# Nanobody recognition of the sulfur relay protein TusC

The target was the sulfur relay protein TusC from *Methylomonas koyamae*.

Target sequence: MKSFLFVMRRPPHSGVGLAESLDALLTAAAFDQRVAVLWLDDGVLQLLAQQQPESLALKDTSAIFTALELYEVTELYLERESLQERGLVPEDLILPVRLVGRREINALIGGFAVAVPD

Starting nanobody, numbered sequentially along the chain: QVQLVESGGGLVQPGGSLRLSCAASGSSISNYLMGWYRQAPGEQRESVASMQKDDSPWYADSVKGRFTISRDNAKNTVALQMNSLKPEDTAVYYCHAKRYLRGGTPDYWGQGTQVTVSS

Here is the predicted structure of the unmutated complex.
């Protein structure tokens, strides 16, 4: 069993997005690997509700949350300072995350065998 | 459905302390992001503090170090301890509950409690 930390730094639509990273992380989780996700920098913008037709926005958000629960991916981390610097609050996010201070980010990353960037 | 009722507001001198309490009913708050917002006259409502069930509190910079959010899931309550109060903290304080989307549960708000910091 290996531990994987998916590190999401890029804003929506500028690189590997949440949906594509979700496919990769769920594959690792399906093979009994420990999987966690860390959002920081512009990556935190991936967790904002999109201004899409209501049915599409609700469907996408619910599907993501349901998939994470189904595969027992519960280690969801987000850098606290990345929210503060962008004028965001936890209530703006579509997923429940555990806030981590910037000073602890390197230790968090170092606790996983593999770090997978977006 | 979650109903939220705030209490503990009042008039206090600068440098003083107040403890706000939010009692929830209708459902357990254990799976909610619980938070406090405030709104001064003519201003937008702003998030002050919030807390997930995993003891991961968030604070606005303007209150960091002075305010402490806490929750008691067994009593279905959330509290905001406010120390070193300033006139700028004068506002109506609202309890807020958000459940991340698991079937479209809406946000819930209390009616608000007035906090006035004045000499």
């Amino acid at each position: 069993m290996k531990s994987f930390l998916f590190v999401m730094r890029r804003p929506p639509h500028s690189g590997v997005g949440l949906a594509e990273s979700l496919d990769a992380l769920l594959t690792a989780a399906a093979f009994d690997q420990r999987v966690a996700v860390l959002w920081l920098d512009d990556g935190v913008l991936q967790l904002l509700a999109q201004q899409q037709p209501e049915s599409l926005a609700l469907k996408d958000t619910s599907a993501i949350f349901t998939a994470l629960e189904l595969y027992e991916v519960t280690e969801l981390y987000l850098e606290r300072e990345s929210l503060q610097e962008r004028g965001l609050v936890p209530e703006d996010l579509i997923l429940p995350v555990r806030l981590v201070g910037r000073r602890e980010i390197n230790a968090l990353i170092g606790g996983f065998a593999v770090a997978v960037p977006d | 459905q979650v109903q939220l009722v705030e209490s503990g507001g009042g008039l206090v001198q600068p440098g003083g302390s107040l403890r706000l309490s939010c009692a929830a009913s209708g459902s357990s708050i254990s799976n909610y992001l619980m938070g406090w917002y405030r709104q001064a006259p003519g201003e937008q409502r702003e998030s002050v503090a919030s807390m997930q069930k995993d003891d991961s509190p968030w604070y606005a910079d303007s209150v960091k170090g002075r305010f402490t959010i806490s929750r008691d899931n067994a009593k279905n309550t959330v509290a905001l301890q406010m120390n070193s109060l300033k006139p700028e903290d004068t506002a109506v304080y609202y309890c807020h509950a958000k459940r991340y989307l698991r079937g479209g549960t809406p946000d819930y708000w209390g009616q608000g409690t007035q906090v006035t910091v004045s000499s």

All structures and outcomes described here were computed rather than measured.

## 1. Ser56Leu and Tyr100Gly

Ser56Leu in CDR2 and Tyr100Gly in CDR3 made predicted binding far weaker than that of the starting design, leaving no reliable docking. Ser56 had touched the target's Arg98. Tyr100 had covered the target's Leu93, Ile94, Leu95 and Pro96 and hydrogen-bonded to its Pro90 backbone. Stripping the ring from this nonpolar patch was probably costly, although the leucine may have contributed.

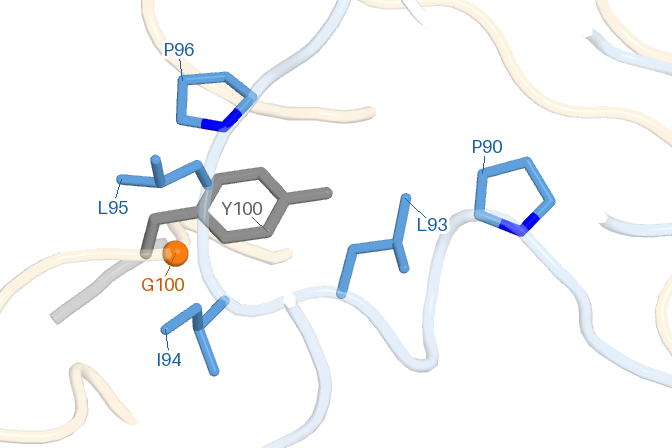
Tyr100Gly beside the target's Pro90 and Leu93 to Pro96, with the old side chain in gray, the new residue in orange and the target in blue. These views use one predicted model apiece and draw its polar contacts as dashes; the discussion ignores those that don't recur across predictions.

## 2. Gln52Met and Tyr100Phe

Predicted binding became stronger with Gln52Met in CDR2 and Tyr100Phe, and both were carried forward. Met52 kept the glutamine's contact with the target's Pro96. Phe100 gave up the hydrogen bond and Leu93 but held the target's Ile94 to Pro96 and reached its Phe65. The binder's Thr105 also met target Ile94. Less polar side chains plausibly suited this hydrophobic surface.

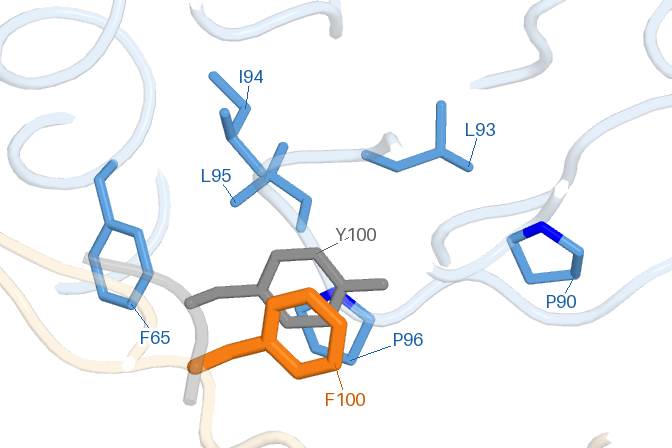
Tyr100Phe with the target's Phe65, Pro90 and Leu93 to Pro96.

## 3. Gly35Ala and Ser50Pro

Gly35Ala in CDR1 and Ser50Pro in CDR2 gave far weaker predicted binding than the best design so far, and no trustworthy complex. Both original residues had grazed the target's Glu91, and Ser50 also its Pro90. Alanine may have crowded the site, or proline may have distorted the binder's backbone.

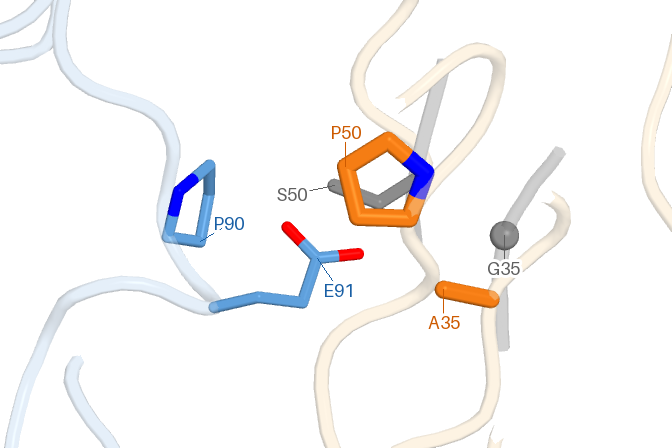
Ser50Pro and Gly35Ala near the target's Pro90 and Glu91.

## 4. Phe100Tyr and Arg102Asn

Pairing Phe100Tyr with Arg102Asn in CDR3 weakened predicted binding. Tyrosine touched the same target residues as phenylalanine, but Asn102 exchanged the arginine's salt bridge to target Glu69 for a hydrogen bond to target Thr66. The binder's Ser47 lost a hydrogen bond to target Glu91, and Thr105 left target Ile94. The neutral bond apparently did not offset these losses.

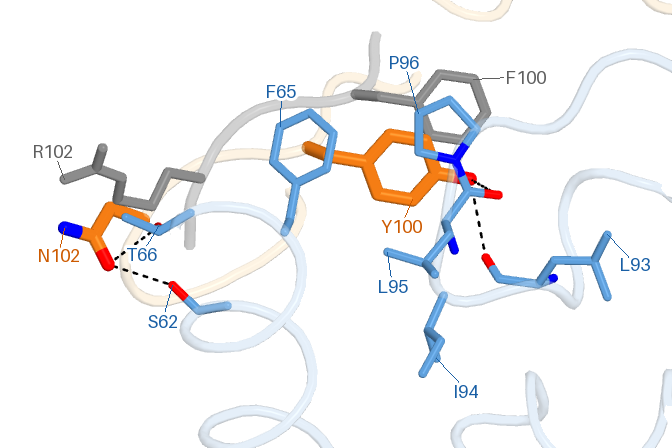
Phe100Tyr and Arg102Asn with the target's Ser62, Phe65, Thr66 and Leu93 to Pro96.

## 5. Phe100Tyr and Arg102Ile

With Phe100Tyr and Arg102Ile, predicted binding was again weaker. Tyr100 resumed its original contacts and left the target's Phe65, while Ile102 found no lasting partner. The binder's Ser47 and Thr105 lost the same contacts as in trial 4. Since both trials restored tyrosine and removed arginine, neither effect could be isolated.

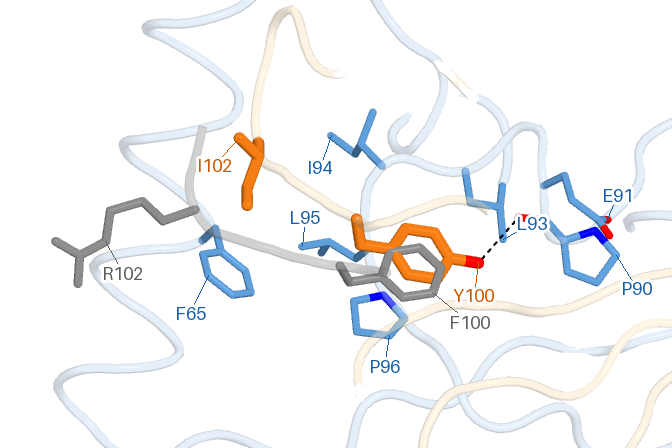
Phe100Tyr and Arg102Ile with the target's Phe65, Pro90, Glu91 and Leu93 to Pro96.

## 6. Leu33Phe and Asp55Thr

Leu33Phe in CDR1 and Asp55Thr in CDR2 left predicted binding far weaker, with the binder's placement uncertain. Leu33 had rested against the target's Pro90 and Glu91, and Asp55 against its Arg98. A rigid ring may not have fitted the leucine's space, or a branched threonine may have strained CDR2.

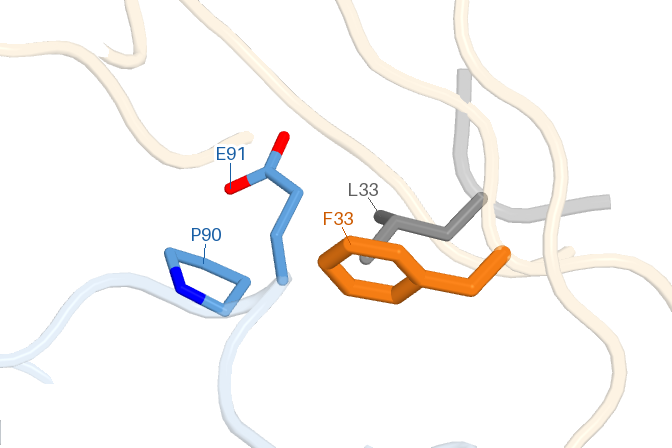
Leu33Phe beside the target's Pro90 and Glu91.

## 7. Asp55Gly and Pro106Ala

Asp55Gly, together with Pro106Ala in CDR3, strengthened predicted binding, and both joined the best design so far. Position 55 let go of the target's Arg98, and neither new residue held a steady contact. Instead, the binder's Met52 moved from target Pro96 to Pro90 and Leu99, Ser50 took over from Ser47 in hydrogen-bonding to target Glu91, and Thr105 left target Ile94. Greater backbone freedom may have let the loops settle better.

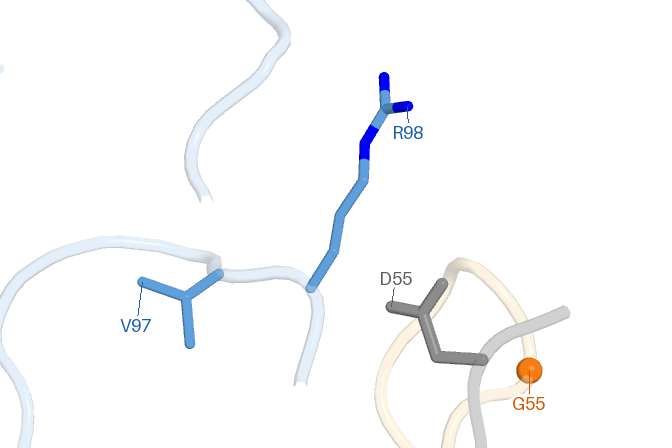
Asp55Gly near the target's Val97 and Arg98.

## 8. Ser50Gly and Tyr59Asp

Predicted binding was far weaker after Ser50Gly and Tyr59Asp, both in CDR2, and no dependable arrangement emerged. Glycine removed the serine side chain, which had hydrogen-bonded to the target's Glu91 beside Pro90. Tyr59 had bonded to target Gln84 through its backbone, so any harm from aspartate may have come from its charge or the missing ring.

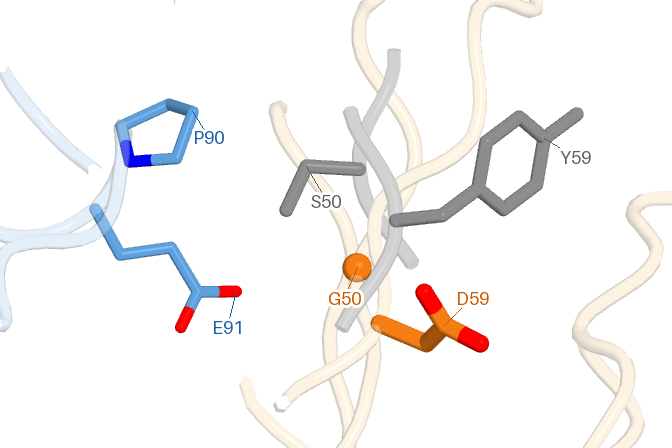
Ser50Gly and Tyr59Asp, shown with the target's Pro90 and Glu91.

## 9. Gly35Arg and Phe100Ala

Combining Gly35Arg with Phe100Ala also made predicted binding far weaker, with no credible docking. Alanine was too short to replace the ring against the target's Phe65 and Ile94 to Pro96. Arginine might have complemented the target's Glu91, but probably needed more room than the glycine had occupied.

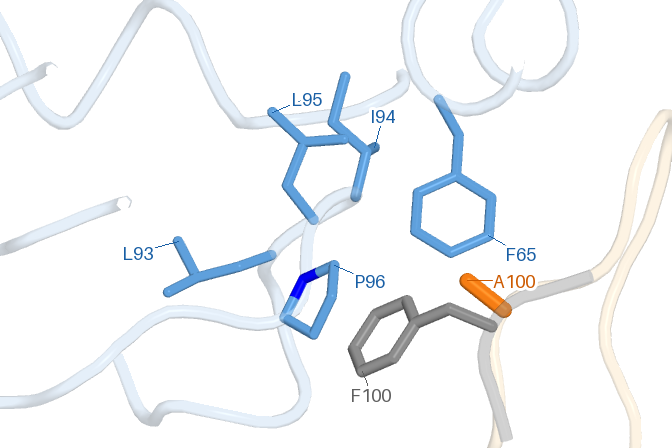
Phe100Ala laid onto the earlier design's pose, with the target's Phe65 and Leu93 to Pro96.

## 10. Lys53Pro and Gly103Asp

Lys53Pro in CDR2 and Gly103Asp in CDR3 produced stronger predicted binding and were both retained. Pro53 sat against the target's Pro96, which lysine had only skimmed, while Asp103 lost the glycine's faint contact with target Ser62. The binder's Met52 gained target Pro96 and Val97, and Lys98 hydrogen-bonded to the target's Leu93 backbone, although Ser50 lost its bond to target Glu91. Proline may have supplied both a compact nonpolar surface and a firmer loop.

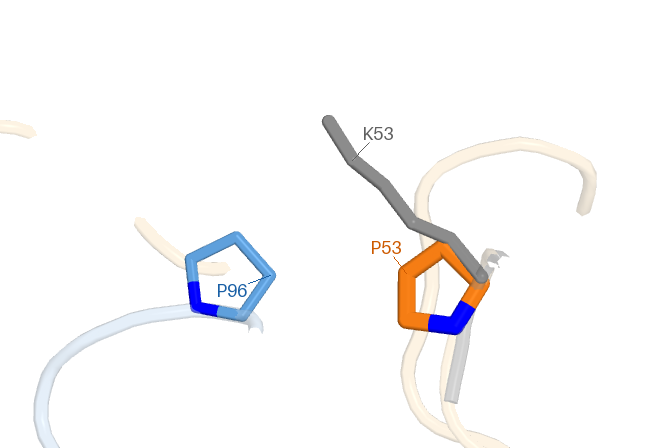
Lys53Pro beside the target's Pro96.

## 11. Pro53Phe and Asp103Trp

Under Pro53Phe and Asp103Trp, predicted binding became far weaker. Phe53 still met the target's Pro96, and Trp103 merely brushed its Leu58. Despite new contacts from the binder's Trp58, Lys98 and Arg102, CDR2 loosened: Met52 left target Pro96, Asp54 left target Arg98, and Ser56 lost its hydrogen bond to the target's Leu99 backbone. The larger ring at 53 may have displaced the loop.

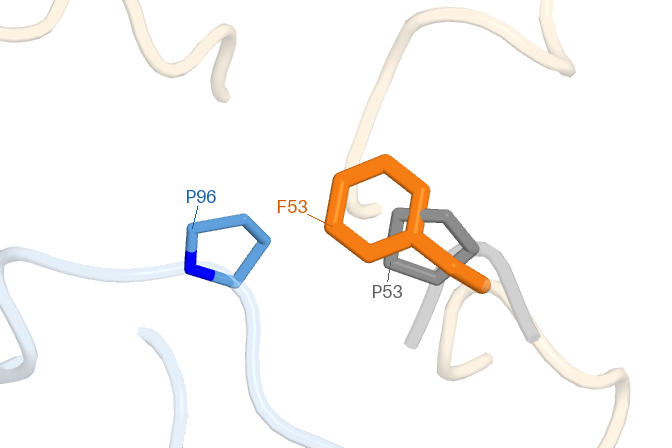
Pro53Phe beside the target's Pro96.

## 12. Tyr59Ser and Arg102Phe

Tyr59Ser and Arg102Phe left predicted binding essentially unchanged and were not adopted. Ser59 preserved the backbone hydrogen bond to the target's Gln84. Phe102 forfeited the salt bridge to target Glu69 but kept the arginine's contact with Phe65 and added Ser62. The binder's Trp58 gained target Arg80, while Met52 left target Pro96. The salt bridge thus appeared dispensable here, perhaps because aromatic packing compensated.

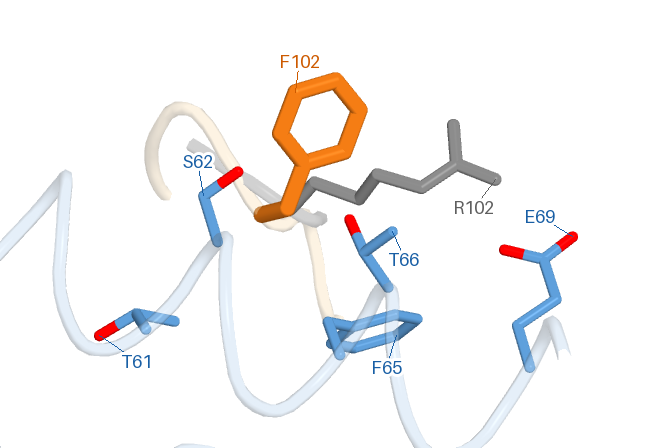
Arg102Phe with the target's Thr61, Ser62, Phe65, Thr66 and Glu69.

## 13. Pro53Tyr and Leu101Lys

Far weaker predicted binding followed Pro53Tyr and the CDR3 replacement Leu101Lys. Tyr53 stayed on the target's Pro96, and Lys101, like the leucine, made only glancing contact around target Phe65. The binder's Ser50, Trp58 and Arg102 gained contacts, but Met52 left target Pro96 and Ser56 lost both its hydrogen bond and its packing with target Leu99. The parallel with trial 11 suggested that an aromatic residue at 53 unsettled CDR2.

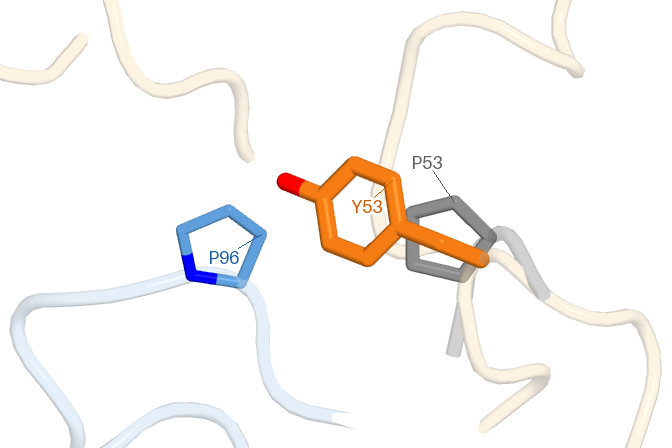
Pro53Tyr beside the target's Pro96.

## 14. Asp54Ser and Pro57Gly

Asp54Ser and Pro57Gly, both in CDR2, made predicted binding far weaker and the docking unreliable. Asp54 had lain against the target's Arg98, and the Pro57 backbone had hydrogen-bonded to its Arg80. Serine removed a complementary charge, while glycine may have freed a backbone that proline had held in position.

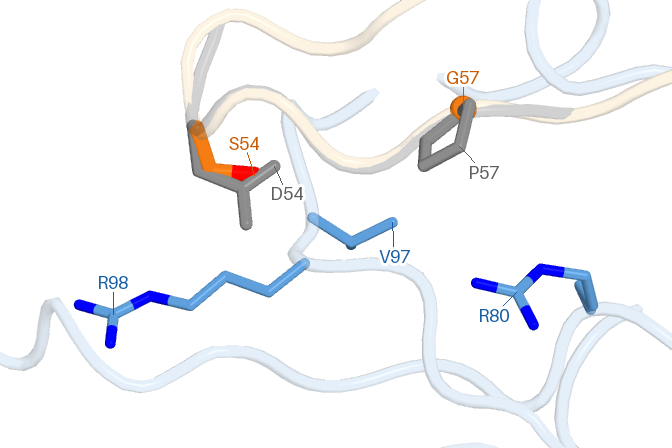
Asp54Ser and Pro57Gly laid onto the earlier design's pose, with the target's Arg80, Val97 and Arg98.

## 15. Lys98Leu and Leu101Phe

With Lys98Leu and Leu101Phe in CDR3, predicted binding was far weaker and no convincing complex formed. Lys98 had hydrogen-bonded to the backbone of the target's Glu91 and Leu93, which a leucine side chain cannot do. That seemed the likelier cause, since Leu101 had only grazed target Phe65.

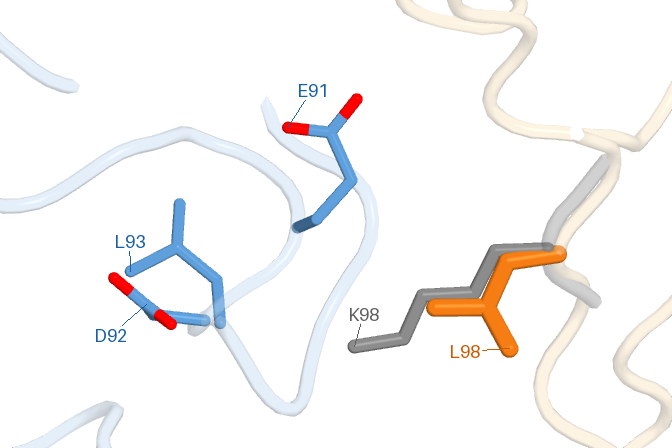
Lys98Leu laid onto the earlier design's pose, with the target's Glu91, Asp92 and Leu93.

## 16. Asp54His and Phe100Leu

Asp54His and Phe100Leu yielded far weaker predicted binding, again without a settled placement. Histidine removed the negative charge beside the target's Arg98. Leucine remained hydrophobic but may have lacked the breadth to span the target's Phe65 and Ile94 to Pro96.

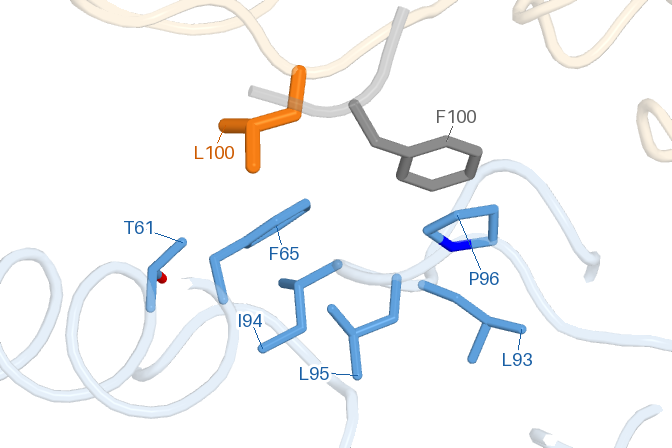
Phe100Leu laid onto the earlier design's pose, with the target's Thr61, Phe65 and Leu93 to Pro96.

## 17. Asp54Trp and Lys98Glu

After Asp54Trp and Lys98Glu, predicted binding was far weaker and the binder could not be placed with confidence. Tryptophan put a bulky neutral ring where aspartate had met the target's Arg98. Glutamate replaced the binder's hydrogen-bond donor with a negative charge near the target's Glu91 and Asp92, probably adding repulsion.

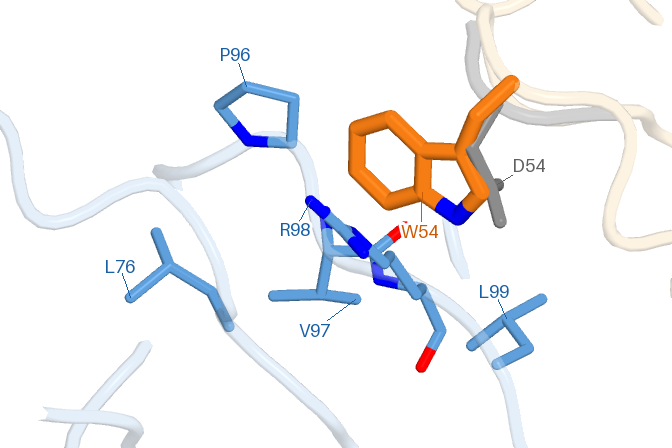
Asp54Trp laid onto the earlier design's pose, with the target's Leu76 and Pro96 to Leu99.

## What the predictions favor

The best design overall came from trial 10. It carried Gln52Met, Lys53Pro, Asp55Gly, Tyr100Phe, Gly103Asp and Pro106Ala, and its confidently modelled complex had far stronger predicted binding than the start.

Final nanobody: QVQLVESGGGLVQPGGSLRLSCAASGSSISNYLMGWYRQAPGEQRESVASMMPDGSPWYADSVKGRFTISRDNAKNTVALQMNSLKPEDTAVYYCHAKRFLRDGTADYWGQGTQVTVSS

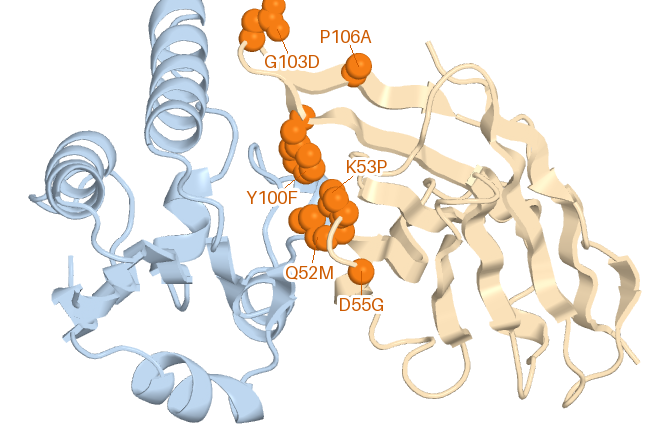
The whole final complex, with the target in pale blue, the binder in pale orange and side chains that differ from the start as orange spheres.

Because replacements came in pairs, preferences at single positions remained inferences. The predictions favored nonpolar cover for the target's Phe65 and its Ile94 to Leu99 stretch: an aromatic ring at binder position 100, preferably phenylalanine, with methionine at 52 and a compact proline at 53.

Around the target's Val89 to Leu93, the favored design placed Leu33, Tyr37, Ser47 and Trp58 against the surface, with Lys98 donating hydrogen bonds to the target backbone. In CDR2 it kept Asp54 beside target Arg98, a flexible Gly55, Ser56 bonded to the target's Leu99 backbone, and the backbones of Pro57 and Tyr59 bonded to target Arg80 and Gln84. Binder position 102 accepted arginine or phenylalanine against target Phe65.

The predictions argued against nonaromatic residues at binder position 100, aromatic ones at 53, and giving up Lys98 or Asp54. More tentatively, they disfavored enlarging Leu33 or Gly35 and replacing Ser50 with proline or glycine.